Target, a DUF1398 domain-containing protein from Actinomycetota: MSSAIENLQAAHERAAQLRPRAHGFPLVAEVLRQAGVNRYHHSIPSGTTLYLTDAGAVVMQADPVVSGMTDVAPWNRDALIAAIRTDQAGDTSYSQFTRSCWEAGVVNYDVDLSGRTCTYAGAGGEQYVESYPQVEVDQR

Starting nanobody, numbered sequentially along the chain: QVQLVESGGGLVQPGGRLRLSCAASGFSFEYYDMQWYRQSPGTERELVAAINYDNGKTDYGDSVKGRFTISRDNAKTTVYLEMNSLKPEDTATYYCSATAFHWEYWGRGTQVTVSS

Modelled complex:
């Protein structure tokens, strides 16, 4: 097991224990940043995440949202924002969040942990960018 | 090592019932949302049920609402799926998953077959 994988696993355990029920993403992102994660990219239909870390790149394959041929829903910015706000409130599971994003026309999202931005992208070149606040997390 | 081990699958007649278990180890179970998914050959994996780690809120796929119940026991680090009024369409491999935000672990699955 590589040190990049070990660092990610440890960061994830720390984040899981520390995150608040609502508005937890800034804390999770800071825990990942402290573990050396610079950026990650998630492909919603395939369920694949590419983490770019100081210790190397890691791919994590989660459950694909789709199989076979399927149409991409039209971009719906308001539905995407609603999905994000519901997730930020702690009212959805991860699987519910990614499904809602997919149904809003989102094909991927990218998190830049240095710039503290999340960029959601649609199939026609649409983008929605949100910043998240800096938070303090004690290094342990 | 992280492990999710499903059990309780098998062959059952239509209208029957089964209880699936997913025993977890190697991670802090009480901080993870838990899910059951299912997949038949040639189809996409679909969400069956989910349960939040902190408030126990549940969600279900439309095809199983009212028939299936998810629950969890943090002391036993186990998630359950109670399956009632089983139909041939419920035939699938059932997978357990654990998620915290965007990080997730998967079990290897247990087969459920509903057939006369």
């Amino acid at each position: 097991m590589s040190s990049a994988i070990e660092n990610l696993q440890a960061a994830h355990e720390r984040a899981a224990q520390l995150r608040p029920r609502a508005h937890g993403f800034p804390l999770v992102a800071e825990v990942l940043r402290q573990a050396g994660v610079n950026r990650y990219h998630h492909s919603i239909p395939s369920g694949t995440t590419l983490y770019l870390t100081d210790a190397g790149a890691v791919v994590m394959q989660a459950d694909p949202v789709v199989s076979g041929m399927t149409d991409v829903a039209p971009w719906n910015r308001d539905a995407l924002i609603a999905a994000i706000r519901t997730d930020q409130a702690g009212d959805t599971s991860y699987s519910q969040f990614t499904r809602s994003c997919w149904e809003a026309g989102v094909v991927n999202y990218d998190v830049d942990l240095s710039g503290r931005t999340c960029t959601y992208a649609g199939a026609g070149g649409e983008q929605y960018v949100e910043s998240y606040p800096q938070v303090e997390v004690d290094q342990r | 090592q992280v492990q999710l081990v499903e059990s309780g699958g098998g062959l059952v007649q239509p209208g029957g019932r089964l209880r699936l278990s997913c025993a977890a180890s190697g991670f802090s179970f009480e901080y993870y949302d838990m899910q059951w998914y299912r997949q038949s050959p040639g189809t996409e994996r679909e969400l069956v049920a989910a349960i939040n780690y902190d408030n126990g809120k549940t969600d279900y796929g439309d095809s199983v609402k009212g028939r299936f119940t998810i629950s969890r026991d943090n002391a036993k680090t186990t998630v359950y799926l109670e399956m009632n009024s089983l139909k041939p369409e419920d035939t699938a491999t059932y997978y357990c998953s654990a998620t915290a935000f965007h990080w997730e672990y998967w079990g290897r699955g247990t087969q459920v077959t509903v057939s006369s």

All structures and outcomes here were computed, and none was checked by experiment.

## Mutant 1: position 101

The predicted effect of F to I at position 101, in CDR3, was a large improvement in binding over the starting design. The phenylalanine had rested against target F25 and V28, and isoleucine added R19 and G24. The pose shifted, giving hydrogen bonds from binder Y37 to target S93 and from binder H102 to target Y40. The compact, branched side chain probably let the loop seat better. This mutant became the incumbent.

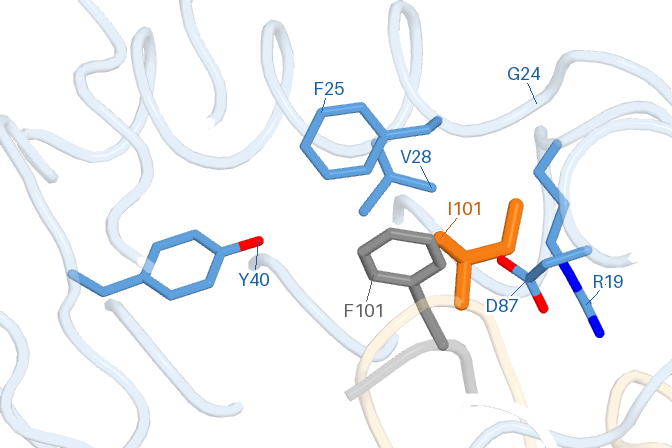
F to I at position 101, with the old side chain gray, the new one orange, and target R19, G24, F25 and V28 blue. Each close-up shows one of several predicted models, with close polar atoms joined by dashes; some don't hold up in repeat predictions, and the text doesn't count them.

## Mutant 2: position 53

Changing Y to E at position 53, in CDR2, sharply reduced predicted binding. The tyrosine had lain against target R19 and R21 and hydrogen-bonded to the R19 backbone. Glutamate formed salt bridges with both arginines, but these apparently could not replace the ring and its hydrogen bond.

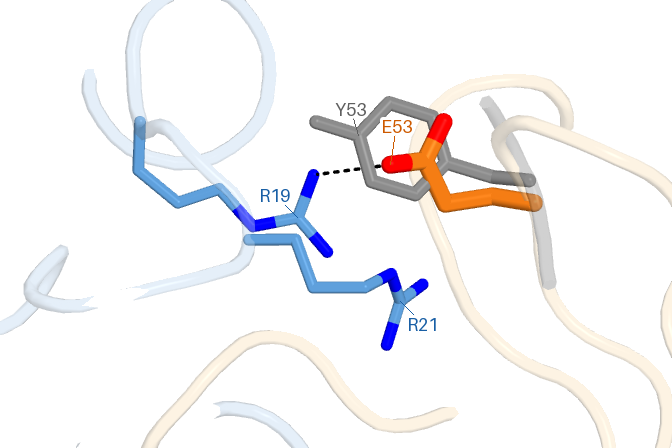
Y to E at position 53, beside target R19 and R21.

## Mutant 3: position 33

With D to S at position 33, in CDR1, modelled recognition of the target was far poorer than in the incumbent. The aspartate had formed a salt bridge with target R21, which a short, neutral serine cannot do. No reliable pose emerged.

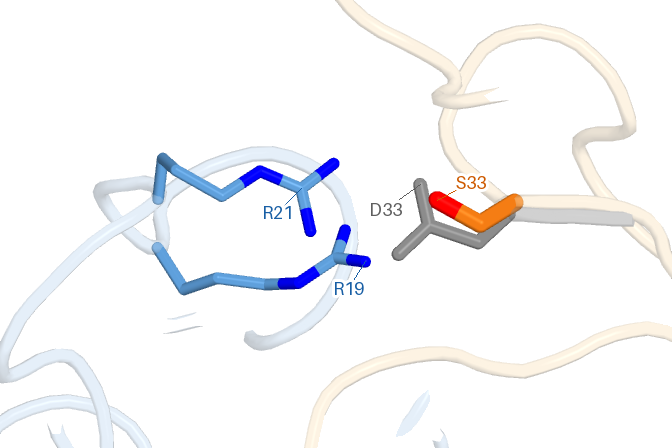
D to S at position 33, laid onto the incumbent's pose near target R19 and R21.

## Mutant 4: position 53

Exchanging Y for K at position 53 left the nanobody a much weaker predicted binder, with no dependable pose. Lysine removed the ring and would have brought positive charge toward target R19 and R21. Since both charges fared badly here, the tyrosine's shape and hydrogen bonding probably mattered most.

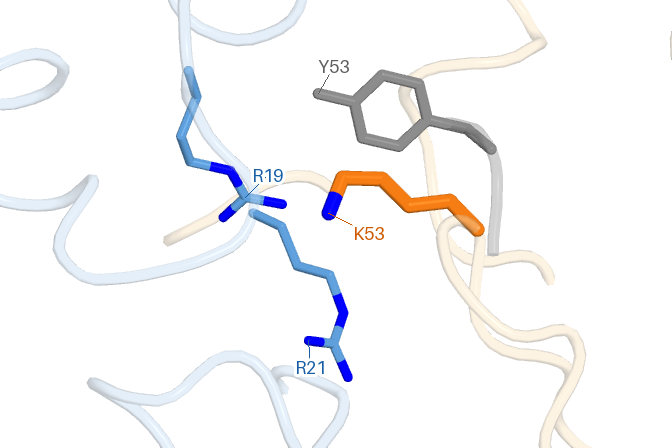
Y to K at position 53, with target R19 and R21.

## Mutant 5: position 99

Predicted binding under T to E at position 99, in CDR3, was roughly preserved. Threonine had only grazed target R19, S93 and Y94. Glutamate settled against S93 and Y94 and hydrogen-bonded to the Y94 backbone, but binder H102 lost its contacts with target Y40 and Y109. Gains and losses may have cancelled, and the incumbent stayed.

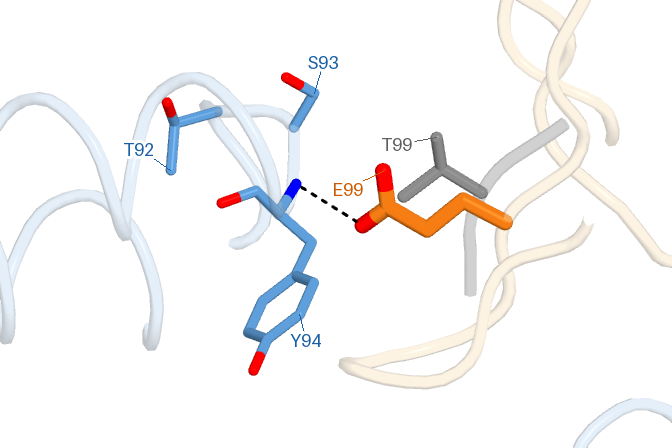
T to E at position 99, near target T92, S93 and Y94.

## Mutant 6: position 103

The computed effect of W to F at position 103, in CDR3, was a reduction in binding. Tryptophan had spanned target H12 and M60. The smaller ring kept H12 and touched A15 and V28 but gave up M60, suggesting that the site needed the reach of the indole.

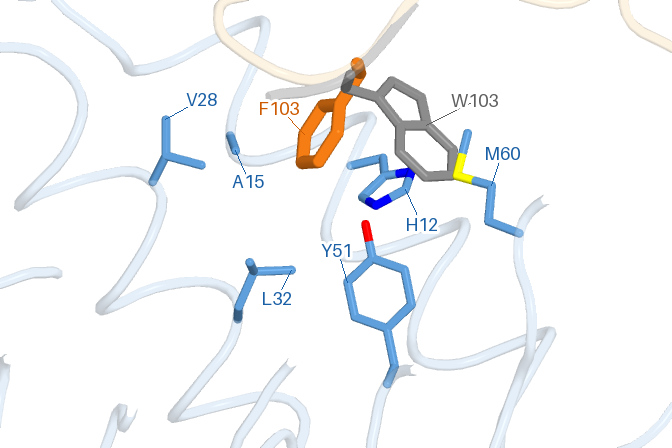
W to F at position 103, among target H12, A15, V28 and M60.

## Mutant 7: position 101

Changing I to L at position 101 greatly reduced predicted binding. Leucine retained target R19 and V28 but lost G24 and F25. The two side chains are isomers of similar hydrophobicity, so the position of the branch was the likely difference.

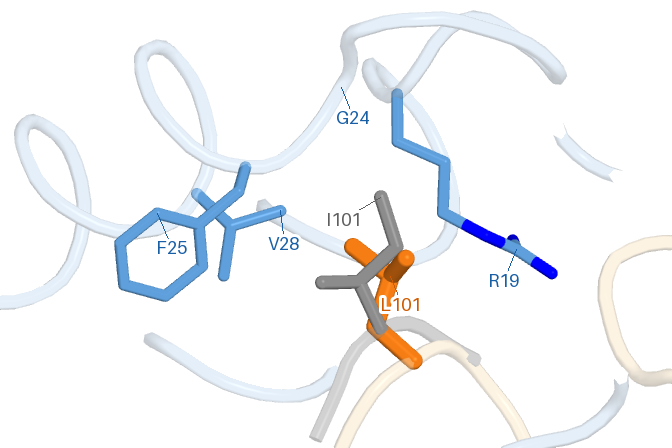
I to L at position 101, against target R19, G24, F25 and V28.

## Mutant 8: position 100

In the mutant with A to W at position 100, in CDR3, predicted recognition fell far below the incumbent's. Alanine had just brushed target A16, R19 and Y94, and with tryptophan no pose could be assigned with confidence. Those light contacts perhaps marked a space too narrow for an indole.

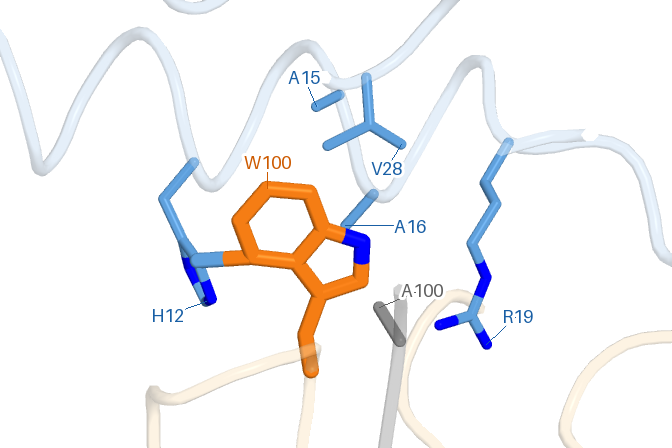
A to W at position 100, near target A15, A16 and R19.

## Mutant 9: position 99

Replacing T with I at position 99 gave a much weaker binder in the model. Isoleucine, like threonine, made only glancing contact with target R19, S93 and Y94, so the contacts did not explain the drop. The loss of a polar group may have contributed.

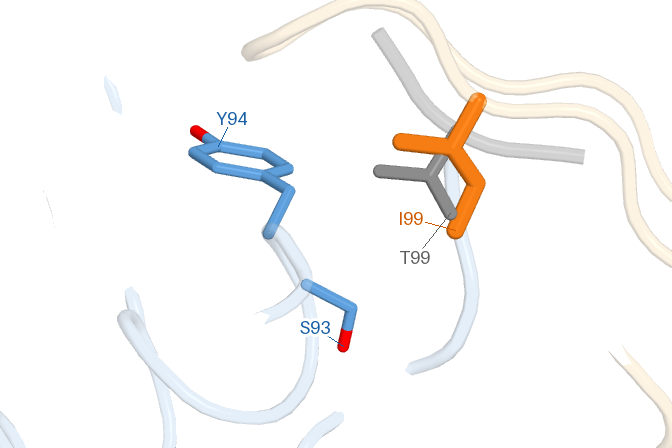
T to I at position 99, beside target S93 and Y94.

## Mutant 10: position 54

Predicted binding under D to F at position 54, in CDR2, was severely impaired. Phenylalanine lay against target R21 but could not keep the aspartate's salt bridge. Binder D33 and N52 also lost R21, and binder Y53 lost its hydrogen bond to target R19. The residues around these arginines seemed to work as a unit.

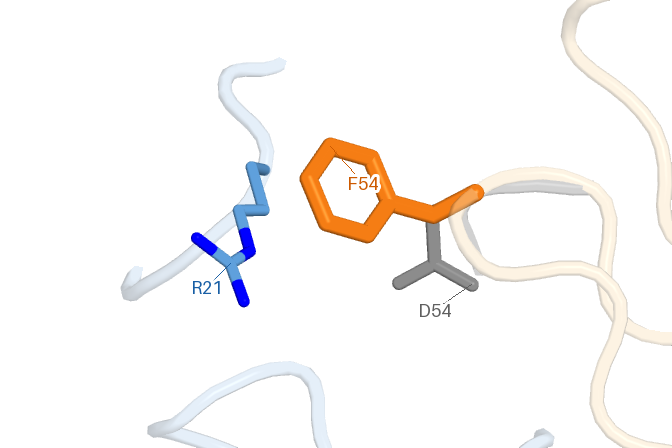
D to F at position 54, beside target R21, with the incumbent laid onto the new pose.

## Mutant 11: position 32

The effect of Y to R at position 32, in CDR1, was a steep reduction in predicted binding. Tyrosine had hydrogen-bonded to target E13 and covered A16. Arginine might in principle have paired with E13, but no credible pose was found, hinting that the rigid ring suited this helix face better.

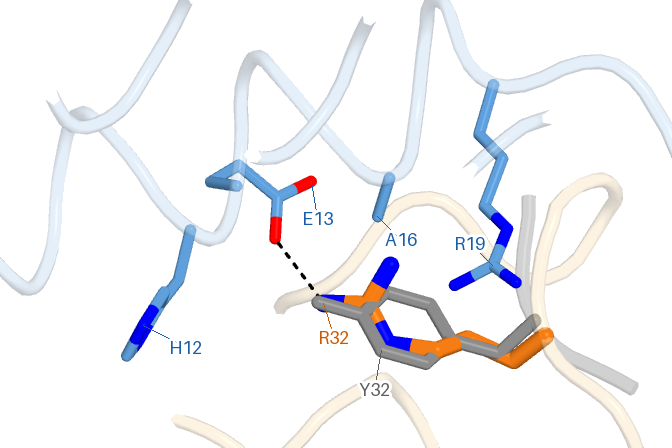
Y to R at position 32, facing target H12, E13, A16 and R19.

## Mutant 12: position 28

Changing S to N at position 28, in CDR1, left predicted binding much as it was. The side-chain hydrogen bond to target E13 disappeared, but the backbone one remained and binder Y105 supplied another. The serine hydroxyl thus appeared dispensable, though the mutation was not carried forward.

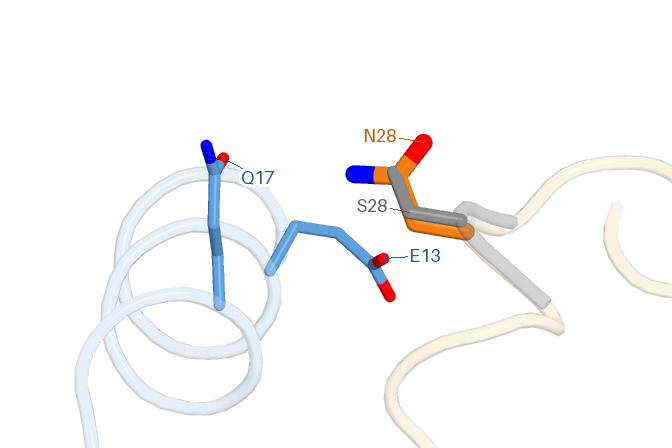
S to N at position 28, near target E13 and Q17.

## Mutant 13: position 33

With D to N at position 33, computed recognition was far poorer than in the incumbent. The salt bridge to target R21 gave way to a faint contact with Y94. The pose moved, and binder Y37, N52 and Y53 each lost an interaction. Asparagine is nearly the size of aspartate, so this result, together with the serine mutant, pointed to a need for negative charge.

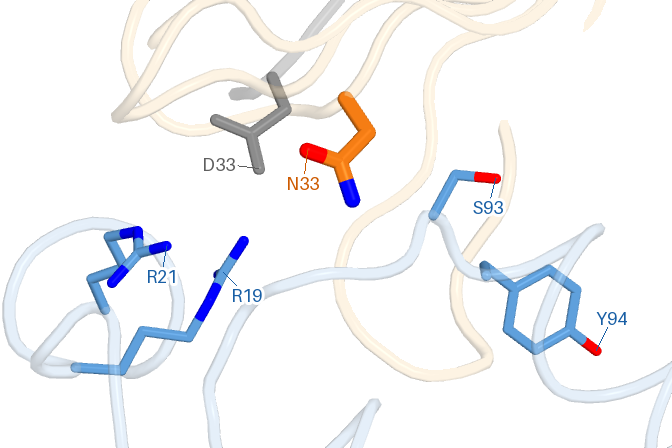
D to N at position 33, among target R19, R21, S93 and Y94.

## Mutant 14: position 102

Exchanging H for W at position 102, in CDR3, made the nanobody a much weaker predicted binder. Histidine had sat against target F25, Y94 and Y109, with a hydrogen bond to Y40. Tryptophan reached target V28 and L32 and hydrogen-bonded to Y51 instead, but the pose shifted. Binder I101 lost target G24 and F25, and binder E104 came near the like-charged target D63. The larger ring apparently made its contacts at its neighbours' expense.

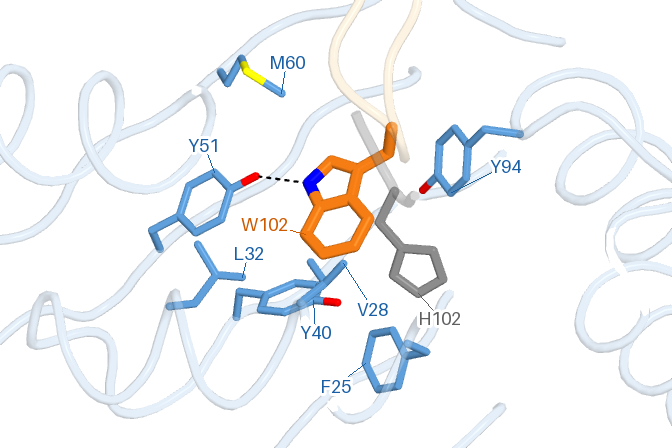
H to W at position 102, among target F25, V28, L32, Y40, Y51 and Y94.

## Mutant 15: position 99

Predicted binding under T to N at position 99 was improved. Where threonine had hardly engaged, asparagine rested on target S93 and hydrogen-bonded to the Y94 backbone, and binder E104 gained a hydrogen bond to target S95. Glutamate had made the same Y94 bond, but the shorter, neutral amide spared the contacts of binder H102, which may explain the difference. This mutant became the incumbent.

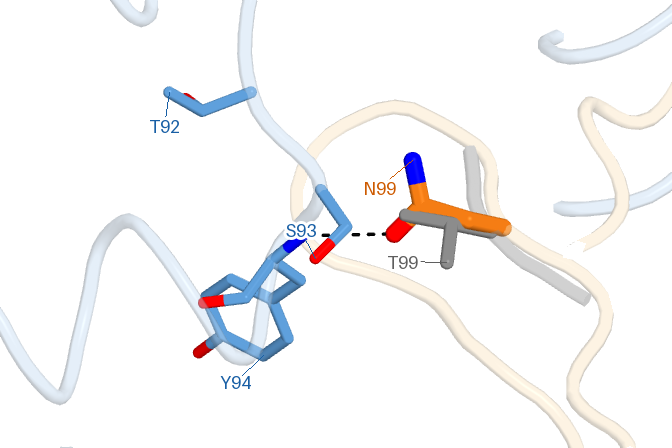
T to N at position 99, beside target T92, S93 and Y94.

## Mutant 16: position 103

The predicted effect of W to F at position 103, judged against the new incumbent, was again a reduction in binding. Tryptophan now touched target H12, Y51 and M60, whereas phenylalanine kept only H12. The loss of M60 in both backgrounds supported a need for the larger ring.

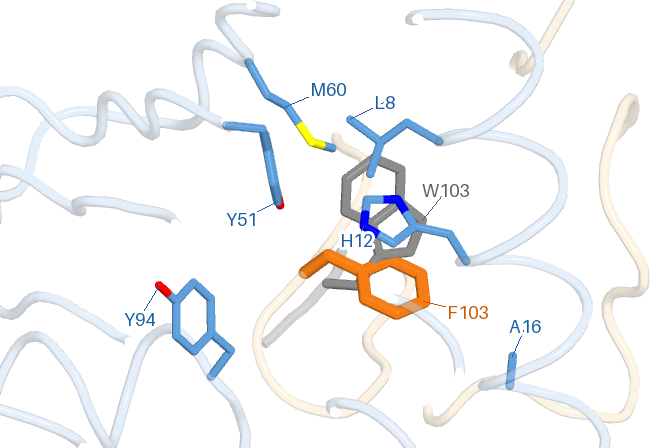
W to F at position 103, with target H12, Y51 and M60.

## The final design

The best design carried F to I at position 101 and T to N at position 99. It had a confidently modelled interface and was predicted to bind far better than the starting nanobody.

Final sequence: QVQLVESGGGLVQPGGRLRLSCAASGFSFEYYDMQWYRQSPGTERELVAAINYDNGKTDYGDSVKGRFTISRDNAKTTVYLEMNSLKPEDTATYYCSANAIHWEYWGRGTQVTVSS

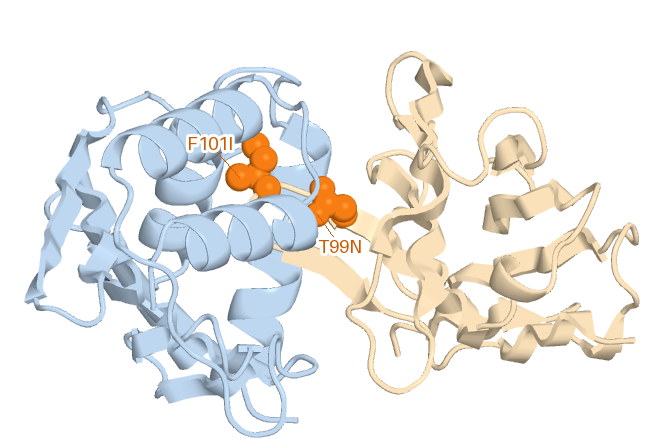
The whole final complex, with the target pale blue, the binder pale orange and the mutated side chains as orange spheres.

In CDR3, the predictions favored a close fit at each position: isoleucine at 101 against target G24, F25 and V28, histidine at 102 bonded to target Y40, and tryptophan at 103 across target H12, Y51 and M60. Position 99 did best with a neutral amide reaching the target Y94 backbone, and position 100 with its small alanine.

Around target R19 and R21, they favored aspartates at binder positions 33 and 54, with tyrosine at 53. Binder Y32 suited target E13 and A16, while position 28 accepted either serine or asparagine.

The changes they disfavored were removing either aspartate's charge, trading either tyrosine for a charged residue, adding bulk at 100 or 102, shrinking the ring at 103, and placing isoleucine at 99 or leucine at 101.